Target, a tail protein from an unclassified Aliceevansviridae phage: MSLVSDVKNILLSTGKIDKVFIDNLPPQKTIDENITFAILSRAGVSLREFGNDKVNIISHEADVLISAKSDIDFDLEELESELYSKIFDDNYLISSSTGFIVDDETKHYELRLKVTKE

Starting design, a 94-residue minibinder: DLDDPDDPNSLRYQVRRTVARARAVLDEFGVDPADADRFLDELEAAPRAGRPPFVSMLNRARGFVADGRAAERLAERINEIFYDAQKFLLRLRQ

The two are predicted to dock like this:
């Protein structure tokens, strides 16, 4: 159905992401628990249905941050490949990806990617 | 059709275009010819197998240049080419 919903389901389907937050910052307790989580944010906003001074917002992109704890028991490259394949299989595009990069502050491996609908 | 190298909507045309664009970028950044050839062979094979060229190749491309800023510029250039390839493969899926 929606881009954001499909990406959330893909993230959960991997079995490697403990929590997914949508348009929301994880609470500090979640950060302190040192778990693998994702933040999914709506992007690429479109305006629809003028009239009556009402504006509907539709997202054509999703920003995805995946924060993997440093002592994971799975292969980060395999997680990346699974995500990319499932996103493409759902007829979405990946317009950018950083690959997993260690964050010096948290010691998590962070992946930032942007998913788009053509 | 898919095999017509002169038809912009064909797989063969778009694979050749993608490889040619990527080669030009690798040459611009001075990537070792052996590394470039192996990279381009994999890039050529992926669309023909129905798989888009993705970030595992992009991370490998970053490793072709020692300077971190140049590596990121190379990755950005290659990523644009990969995104165009993804769009093309979606259209062919139809």
């Amino acid at each position: 159905m929606s881009l954001v919903s499909d990406v959330k389901n893909i993230l959960l389907s991997t079995g490697k992401i403990d929590k997914v937050f949508i348009d929301n910052l994880p609470p500090q307790k979640t950060i302190d628990e040192n778990i693998t989580f994702a933040i999914l944010s709506r992007a690429g906003v479109s305006l629809r249905e003028f009239g009556n001074d009402k504006v509907n917002i539709i997202s054509h992109e999703a920003d995805v941050l995946i924060s993997a704890k440093s002592d994971i028991d799975f292969d980060l490259e395999e997680l990346e490949s699974e995500l990319y394949s499932k996103i493409f299989d759902d007829n979405y595009l990946i317009s950018s990806s950083t690959g997993f990069i260690v964050d010096d502050e948290t010691k998590h491996y962070e992946l930032r990617l942007k998913v788009t609908k053509e | 059709d898919l095999d017509d190298p002169d038809d912009p909507n064909s797989l063969r045309y778009q694979v050749r275009r993608t490889v040619a664009r990527a080669r030009a970028v690798l040459d611009e950044f001075g990537v070792d010819p052996a590394d470039a050839d192996r990279f381009l062979d994999e890039l050529e094979a992926a669309p023909r197998a129905g798989r888009p060229p993705f970030v595992s190749m992009l991370n490998r491309a970053r490793g072709f240049v020692a300077d971190g800023r140049a590596a990121e510029r190379l990755a950005e250039r290659i990523n644009e080419i990969f995104y165009d390839a993804q769009k093309f493969l979606l259209r062919l899926r139809q």

The site on the target paired a helix, carrying E77, E80, Y84 and F88, with a strand running from L93 to S97 and its neighboring loops. The binder laid its fourth helix along the strand and reached the target's helix with the loop around V55. Nothing here was made or tested: structures and outcomes alike are predictions. Each change was made to the binder, starting from the parent, the best design up to that point.

## Variant 1: Q86->L

Q86 lay against the target's I94 and hydrogen-bonded to its backbone. Q86->L was predicted to reduce affinity sharply. No reliable pose emerged, perhaps because leucine cannot satisfy an exposed strand edge as an amide can.

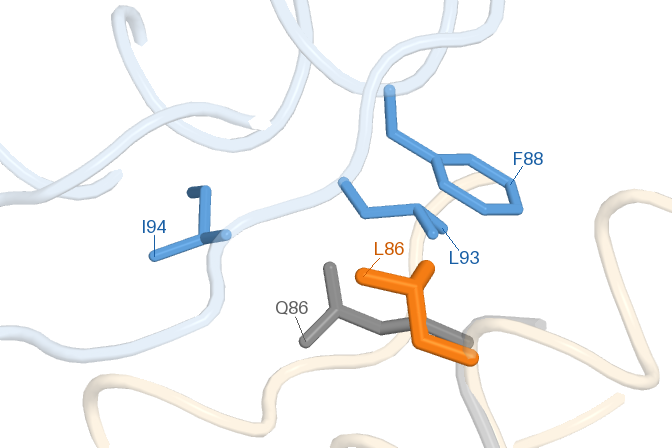
Q86->L laid onto the parent's pose near target F88, L93 and I94, with the old side chain gray, the new one orange and target residues blue. The close-ups each come from a single predicted structure, whose polar contacts are dashed; the discussion ignores those that don't recur across predictions.

## Variant 2: N59->S

N59 only grazed the target's E80, T98 and G99. Under N59->S, the modelled interface was about as strong as before. Serine made no lasting contact, but there had been little to lose.

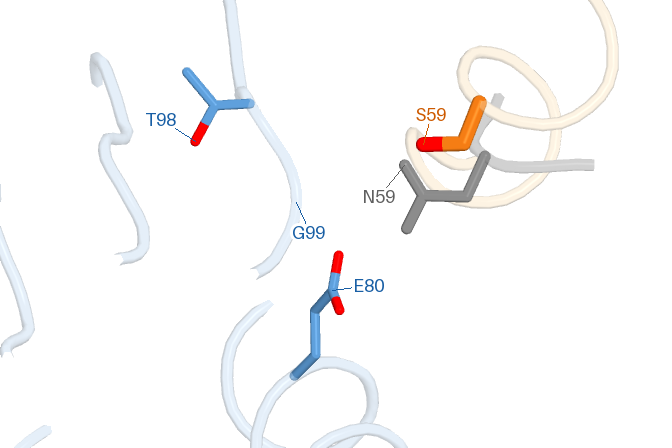
N59->S near target E80, T98 and G99.

## Variant 3: Q86->M/L90->H

Besides Q86's bond to the strand, this pair involved L90, which rested on the target's F88, N91 and L93. Predicted binding fell steeply, and the pose became uncertain. Methionine cannot replace the hydrogen bond, and histidine is polar for such a greasy patch, so either could be responsible.

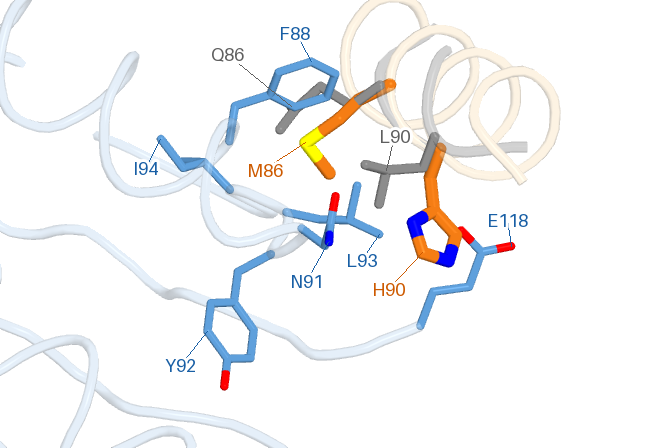
Q86->M/L90->H laid onto the parent's pose near target F88, L93 and I94.

## Variant 4: L58->D/Y83->S

L58 had no stable contact, while Y83 covered the target's L93, I94 and S95 and hydrogen-bonded to T116. Modelled recognition of the target deteriorated badly, leaving no trustworthy pose. Losing the ring may have hurt, as may adding negative charge near an acidic site.

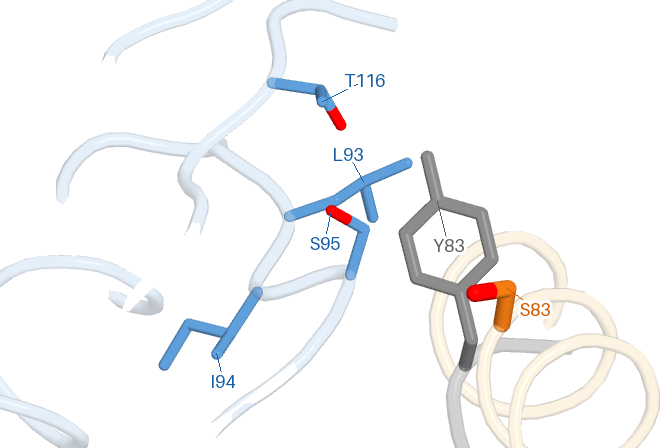
Y83->S near target L93, I94, S95 and T116.

## Variant 5: R93->Q

R93 leaned on the target's F88 and hydrogen-bonded to its backbone and to N91. With R93->Q, the predicted interaction suffered greatly. The binder found no clear placement, suggesting that this spot, at the target helix's carbonyl-rich end, needs a long, positive side chain.

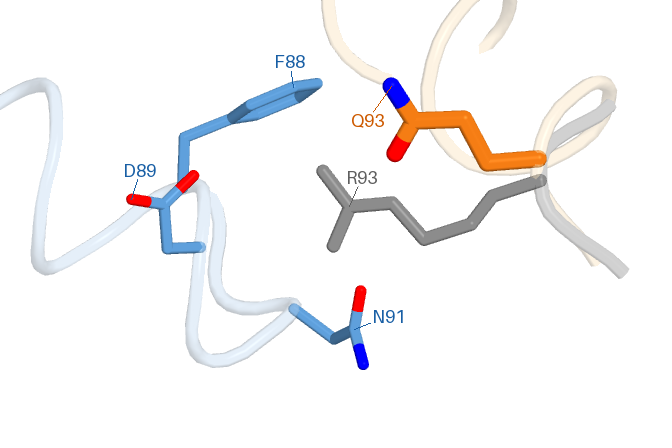
R93->Q near target F88, D89 and N91.

## Variant 6: R91->E

R91 formed a salt bridge with the target's E118. After R91->E, the binder was expected to bind much as before. The bridge vanished and the binder's Y83 hydrogen-bonded to E118 instead, so the charge pair seemed dispensable.

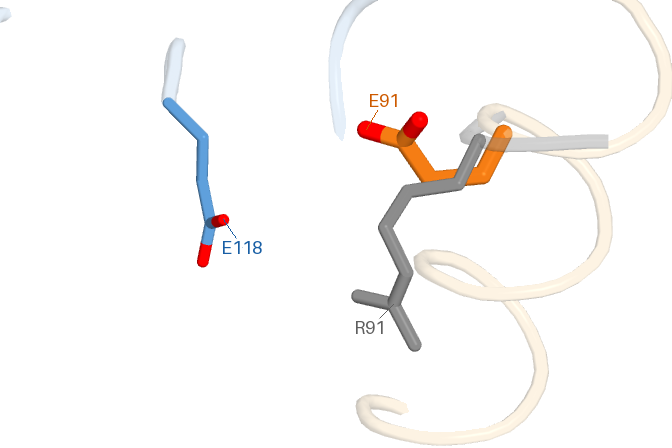
R91->E near target E118.

## Variant 7: N79->Q/Y83->V

N79 hydrogen-bonded to the backbone of the target's S95, beside Y83's broad footprint. The pair was predicted to reduce affinity. Q79 merely rested on the target's S96, and V83 reached only S95. New contacts elsewhere, including a salt bridge from binder R93 to target D89, apparently did not make up for the looser hold on the strand.

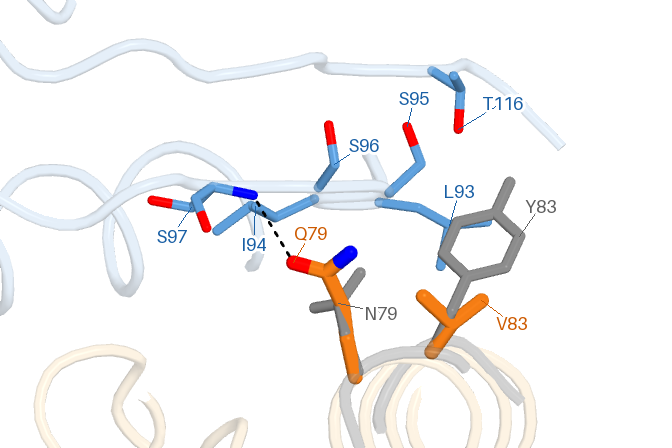
N79->Q/Y83->V near target L93 to S97 and T116.

## Variant 8: V55->K

V55 sat against the target's Y84 and S97. Under V55->K, the modelled interface became far weaker, with no dependable pose. A long, charged side chain probably fitted poorly in this close approach.

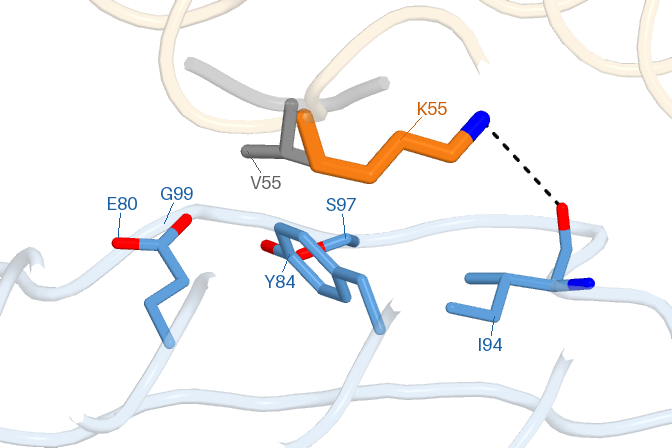
V55->K near target E80, Y84, I94 and S97.

## Variant 9: R93->K

The parent still held the target's F88 and N91 through R93. With R93->K, predicted binding increased. Lysine kept those contacts and added a hydrogen bond to the backbone of target D89, while binder R62 gained one to the backbone of target T98. A compact ammonium group may cap the target's helix more neatly than arginine's broad tip. This variant became the parent.

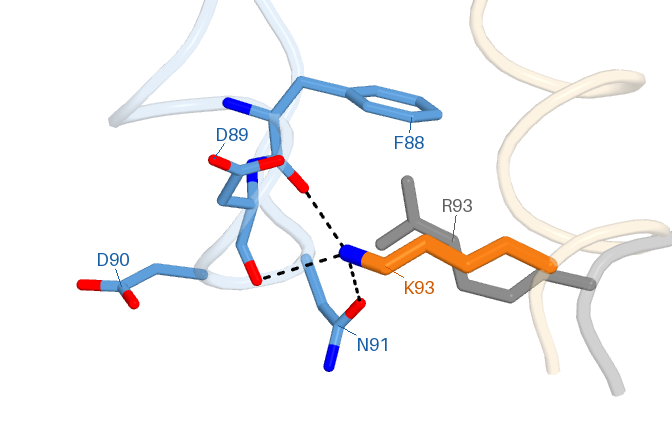
R93->K near target F88, D89, D90 and N91.

## Variant 10: E44->R/K93->R

E44 made no regular contact, and K93 capped the target's F88 and D89. Modelled recognition deteriorated. R44 stayed off the target, while R93 traded the D89 backbone bond for a salt bridge, and binder R62 let go of target T98. This matched the preference for lysine just seen, though E44->R may have contributed.

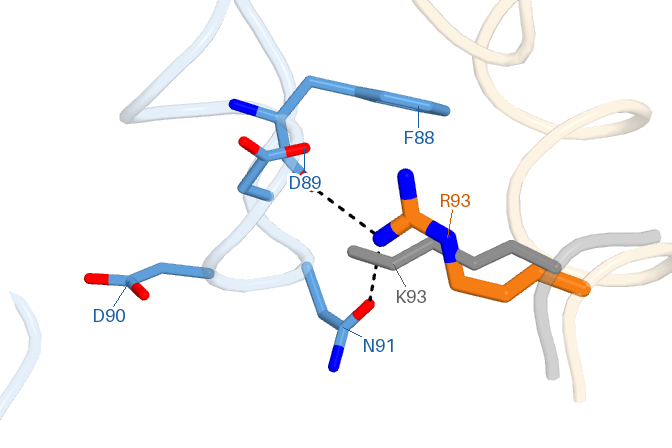
K93->R near target F88, D89, D90 and N91.

## Variant 11: V55->A

In this parent, V55 touched the target's Y84 and I94. The predicted interaction suffered under V55->A. Alanine only brushed the target's E80, S81 and Y84, and although binder F54 moved onto Y84 and I94, binder S56 slipped off Y84. In this loop arrangement, valine's bulk seemed useful.

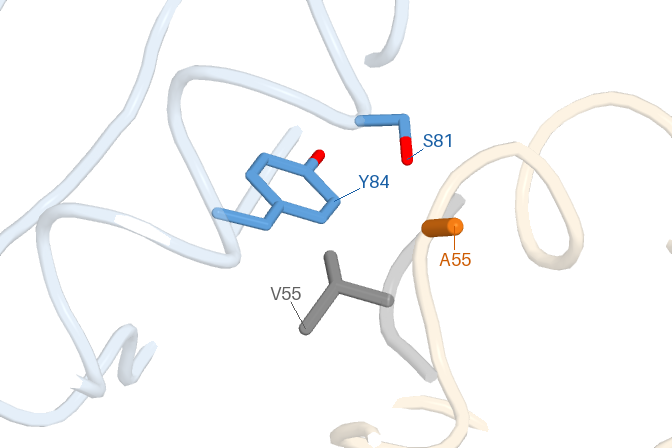
V55->A near target S81 and Y84, with the parent laid onto the new pose.

## Variant 12: S56->G/N59->S

S56 rested on the target's E80 and Y84, and N59 on G99. After both changes, the binder was expected to bind more tightly. G56's backbone hydrogen-bonded to target E80, and S59 to the backbone of target F100. Binder V55 shifted from I94 toward E77 on the target. Smaller residues may have let the loop settle closer. N59->S alone had been neutral in an earlier parent, so glycine or the combination may have mattered. Both changes were carried forward.

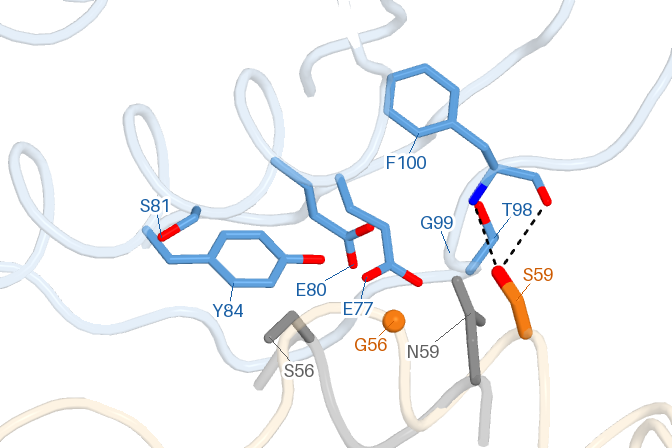
S56->G/N59->S near target E80, Y84, G99 and F100.

## Variant 13: V55->A

V55 now lay along the target's E77, E80, S81 and Y84. This time V55->A was predicted to enhance affinity. Alanine nestled against E80 and S81, and binder K87 gained contact with target L93. With the loop repositioned, valine had plausibly become too bulky, which would explain the reversal from variant 11. The change was kept, even though binder E42 came close to the like-charged target E77.

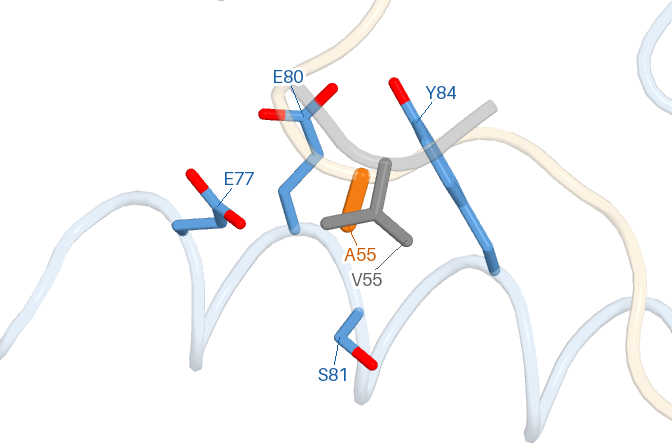
V55->A near target E77, E80, S81 and Y84.

## Variant 14: Q14->N/D67->S

Neither Q14 nor D67 had a persistent contact with the target. The modelled interface became neither noticeably stronger nor weaker. The replacements also stayed clear of the target, and the parent was retained.

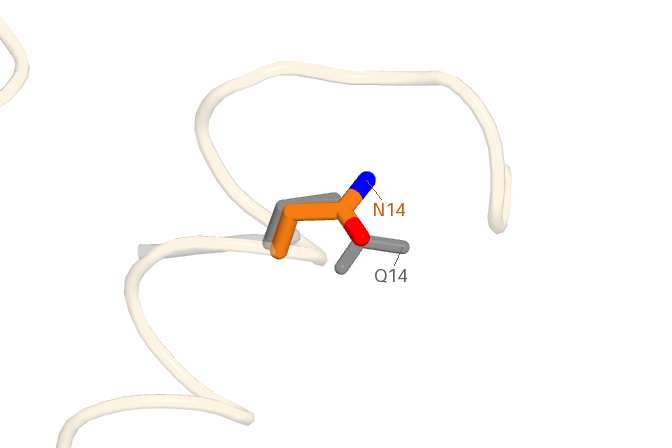
Q14->N, with no target residue close enough to draw.

## Variant 15: L58->Q

By now L58 sat on the target's S97. With L58->Q, predicted binding dropped sharply. Glutamine hardly reached S97, and the binder lost both S59's bond to target F100 and R60's salt bridge to target E77. Leucine may brace this part of the binder, which would also fit the earlier decline involving L58->D.

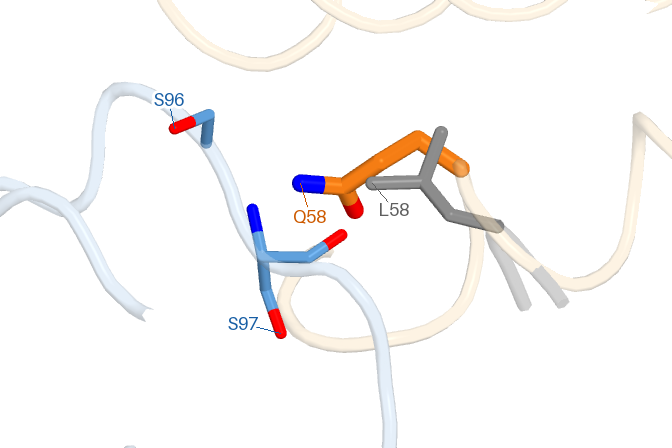
L58->Q near target S96 and S97, with the parent laid onto the new pose.

## Variant 16: N79->Q/L90->V

N79 touched the target's S96 and hydrogen-bonded to the S97 backbone, while L90 covered F88, N91 and L93. Modelled recognition deteriorated severely. Q79 bonded to the target's S95 backbone instead, V90 no longer reached N91, and binder K93 lost its bond to target D89. The strand and helix-end contacts may both have slipped, but neither change was tried alone.

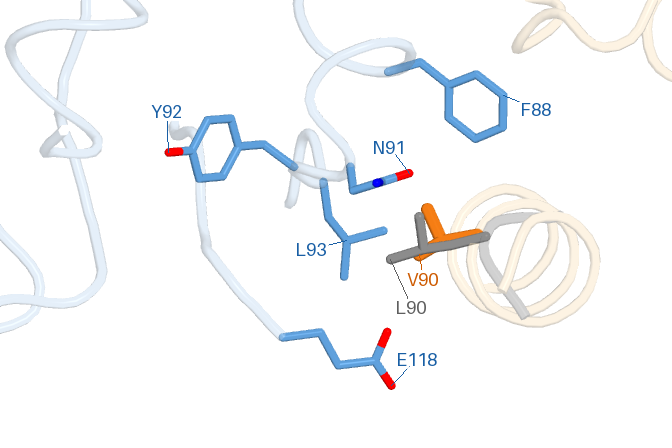
L90->V near target F88, N91 and L93.

## What this target wants

The best design was variant 13, carrying V55->A/S56->G/N59->S/R93->K. It had a confidently modelled interface and was predicted to bind far better than the start.

Its sequence: DLDDPDDPNSLRYQVRRTVARARAVLDEFGVDPADADRFLDELEAAPRAGRPPFAGMLSRARGFVADGRAAERLAERINEIFYDAQKFLLRLKQ

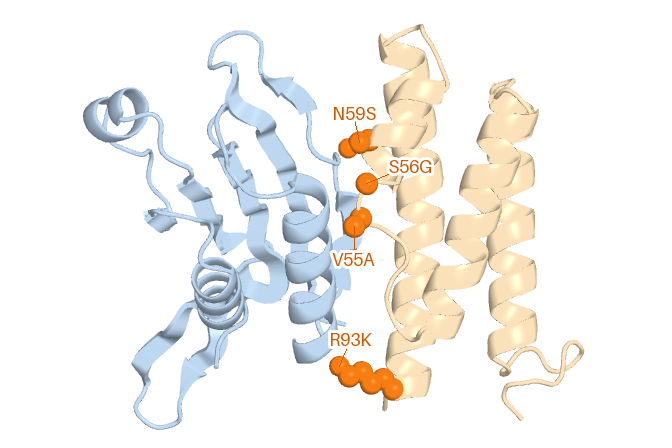
The final complex, with the target pale blue, the binder pale orange and side chains that differ from the start as orange spheres.

The predictions favor hydrophobic cover for the target's F88 and L93, supplied by binder P52, Y83, L89 and L90, together with hydrogen bonds to the target's backbone. Binder Q86 and N79 offered amides to the strand, R62 reached target T98, and lysine at 93 capped the target's helix better than arginine or glutamine. The evidence for Q86 and K93 came from single changes, while that for N79, Y83 and L90 came only from pairs.

Along the target's E80 and S81, the predictions favor small residues at binder 55, 56 and 59, with alanine at 55 helping only once G56 and S59 were in place. They argue against lysine at 55, a polar residue in place of L58, and a nonpolar one in place of Q86. The salt bridge from binder 91 to target E118 appeared optional.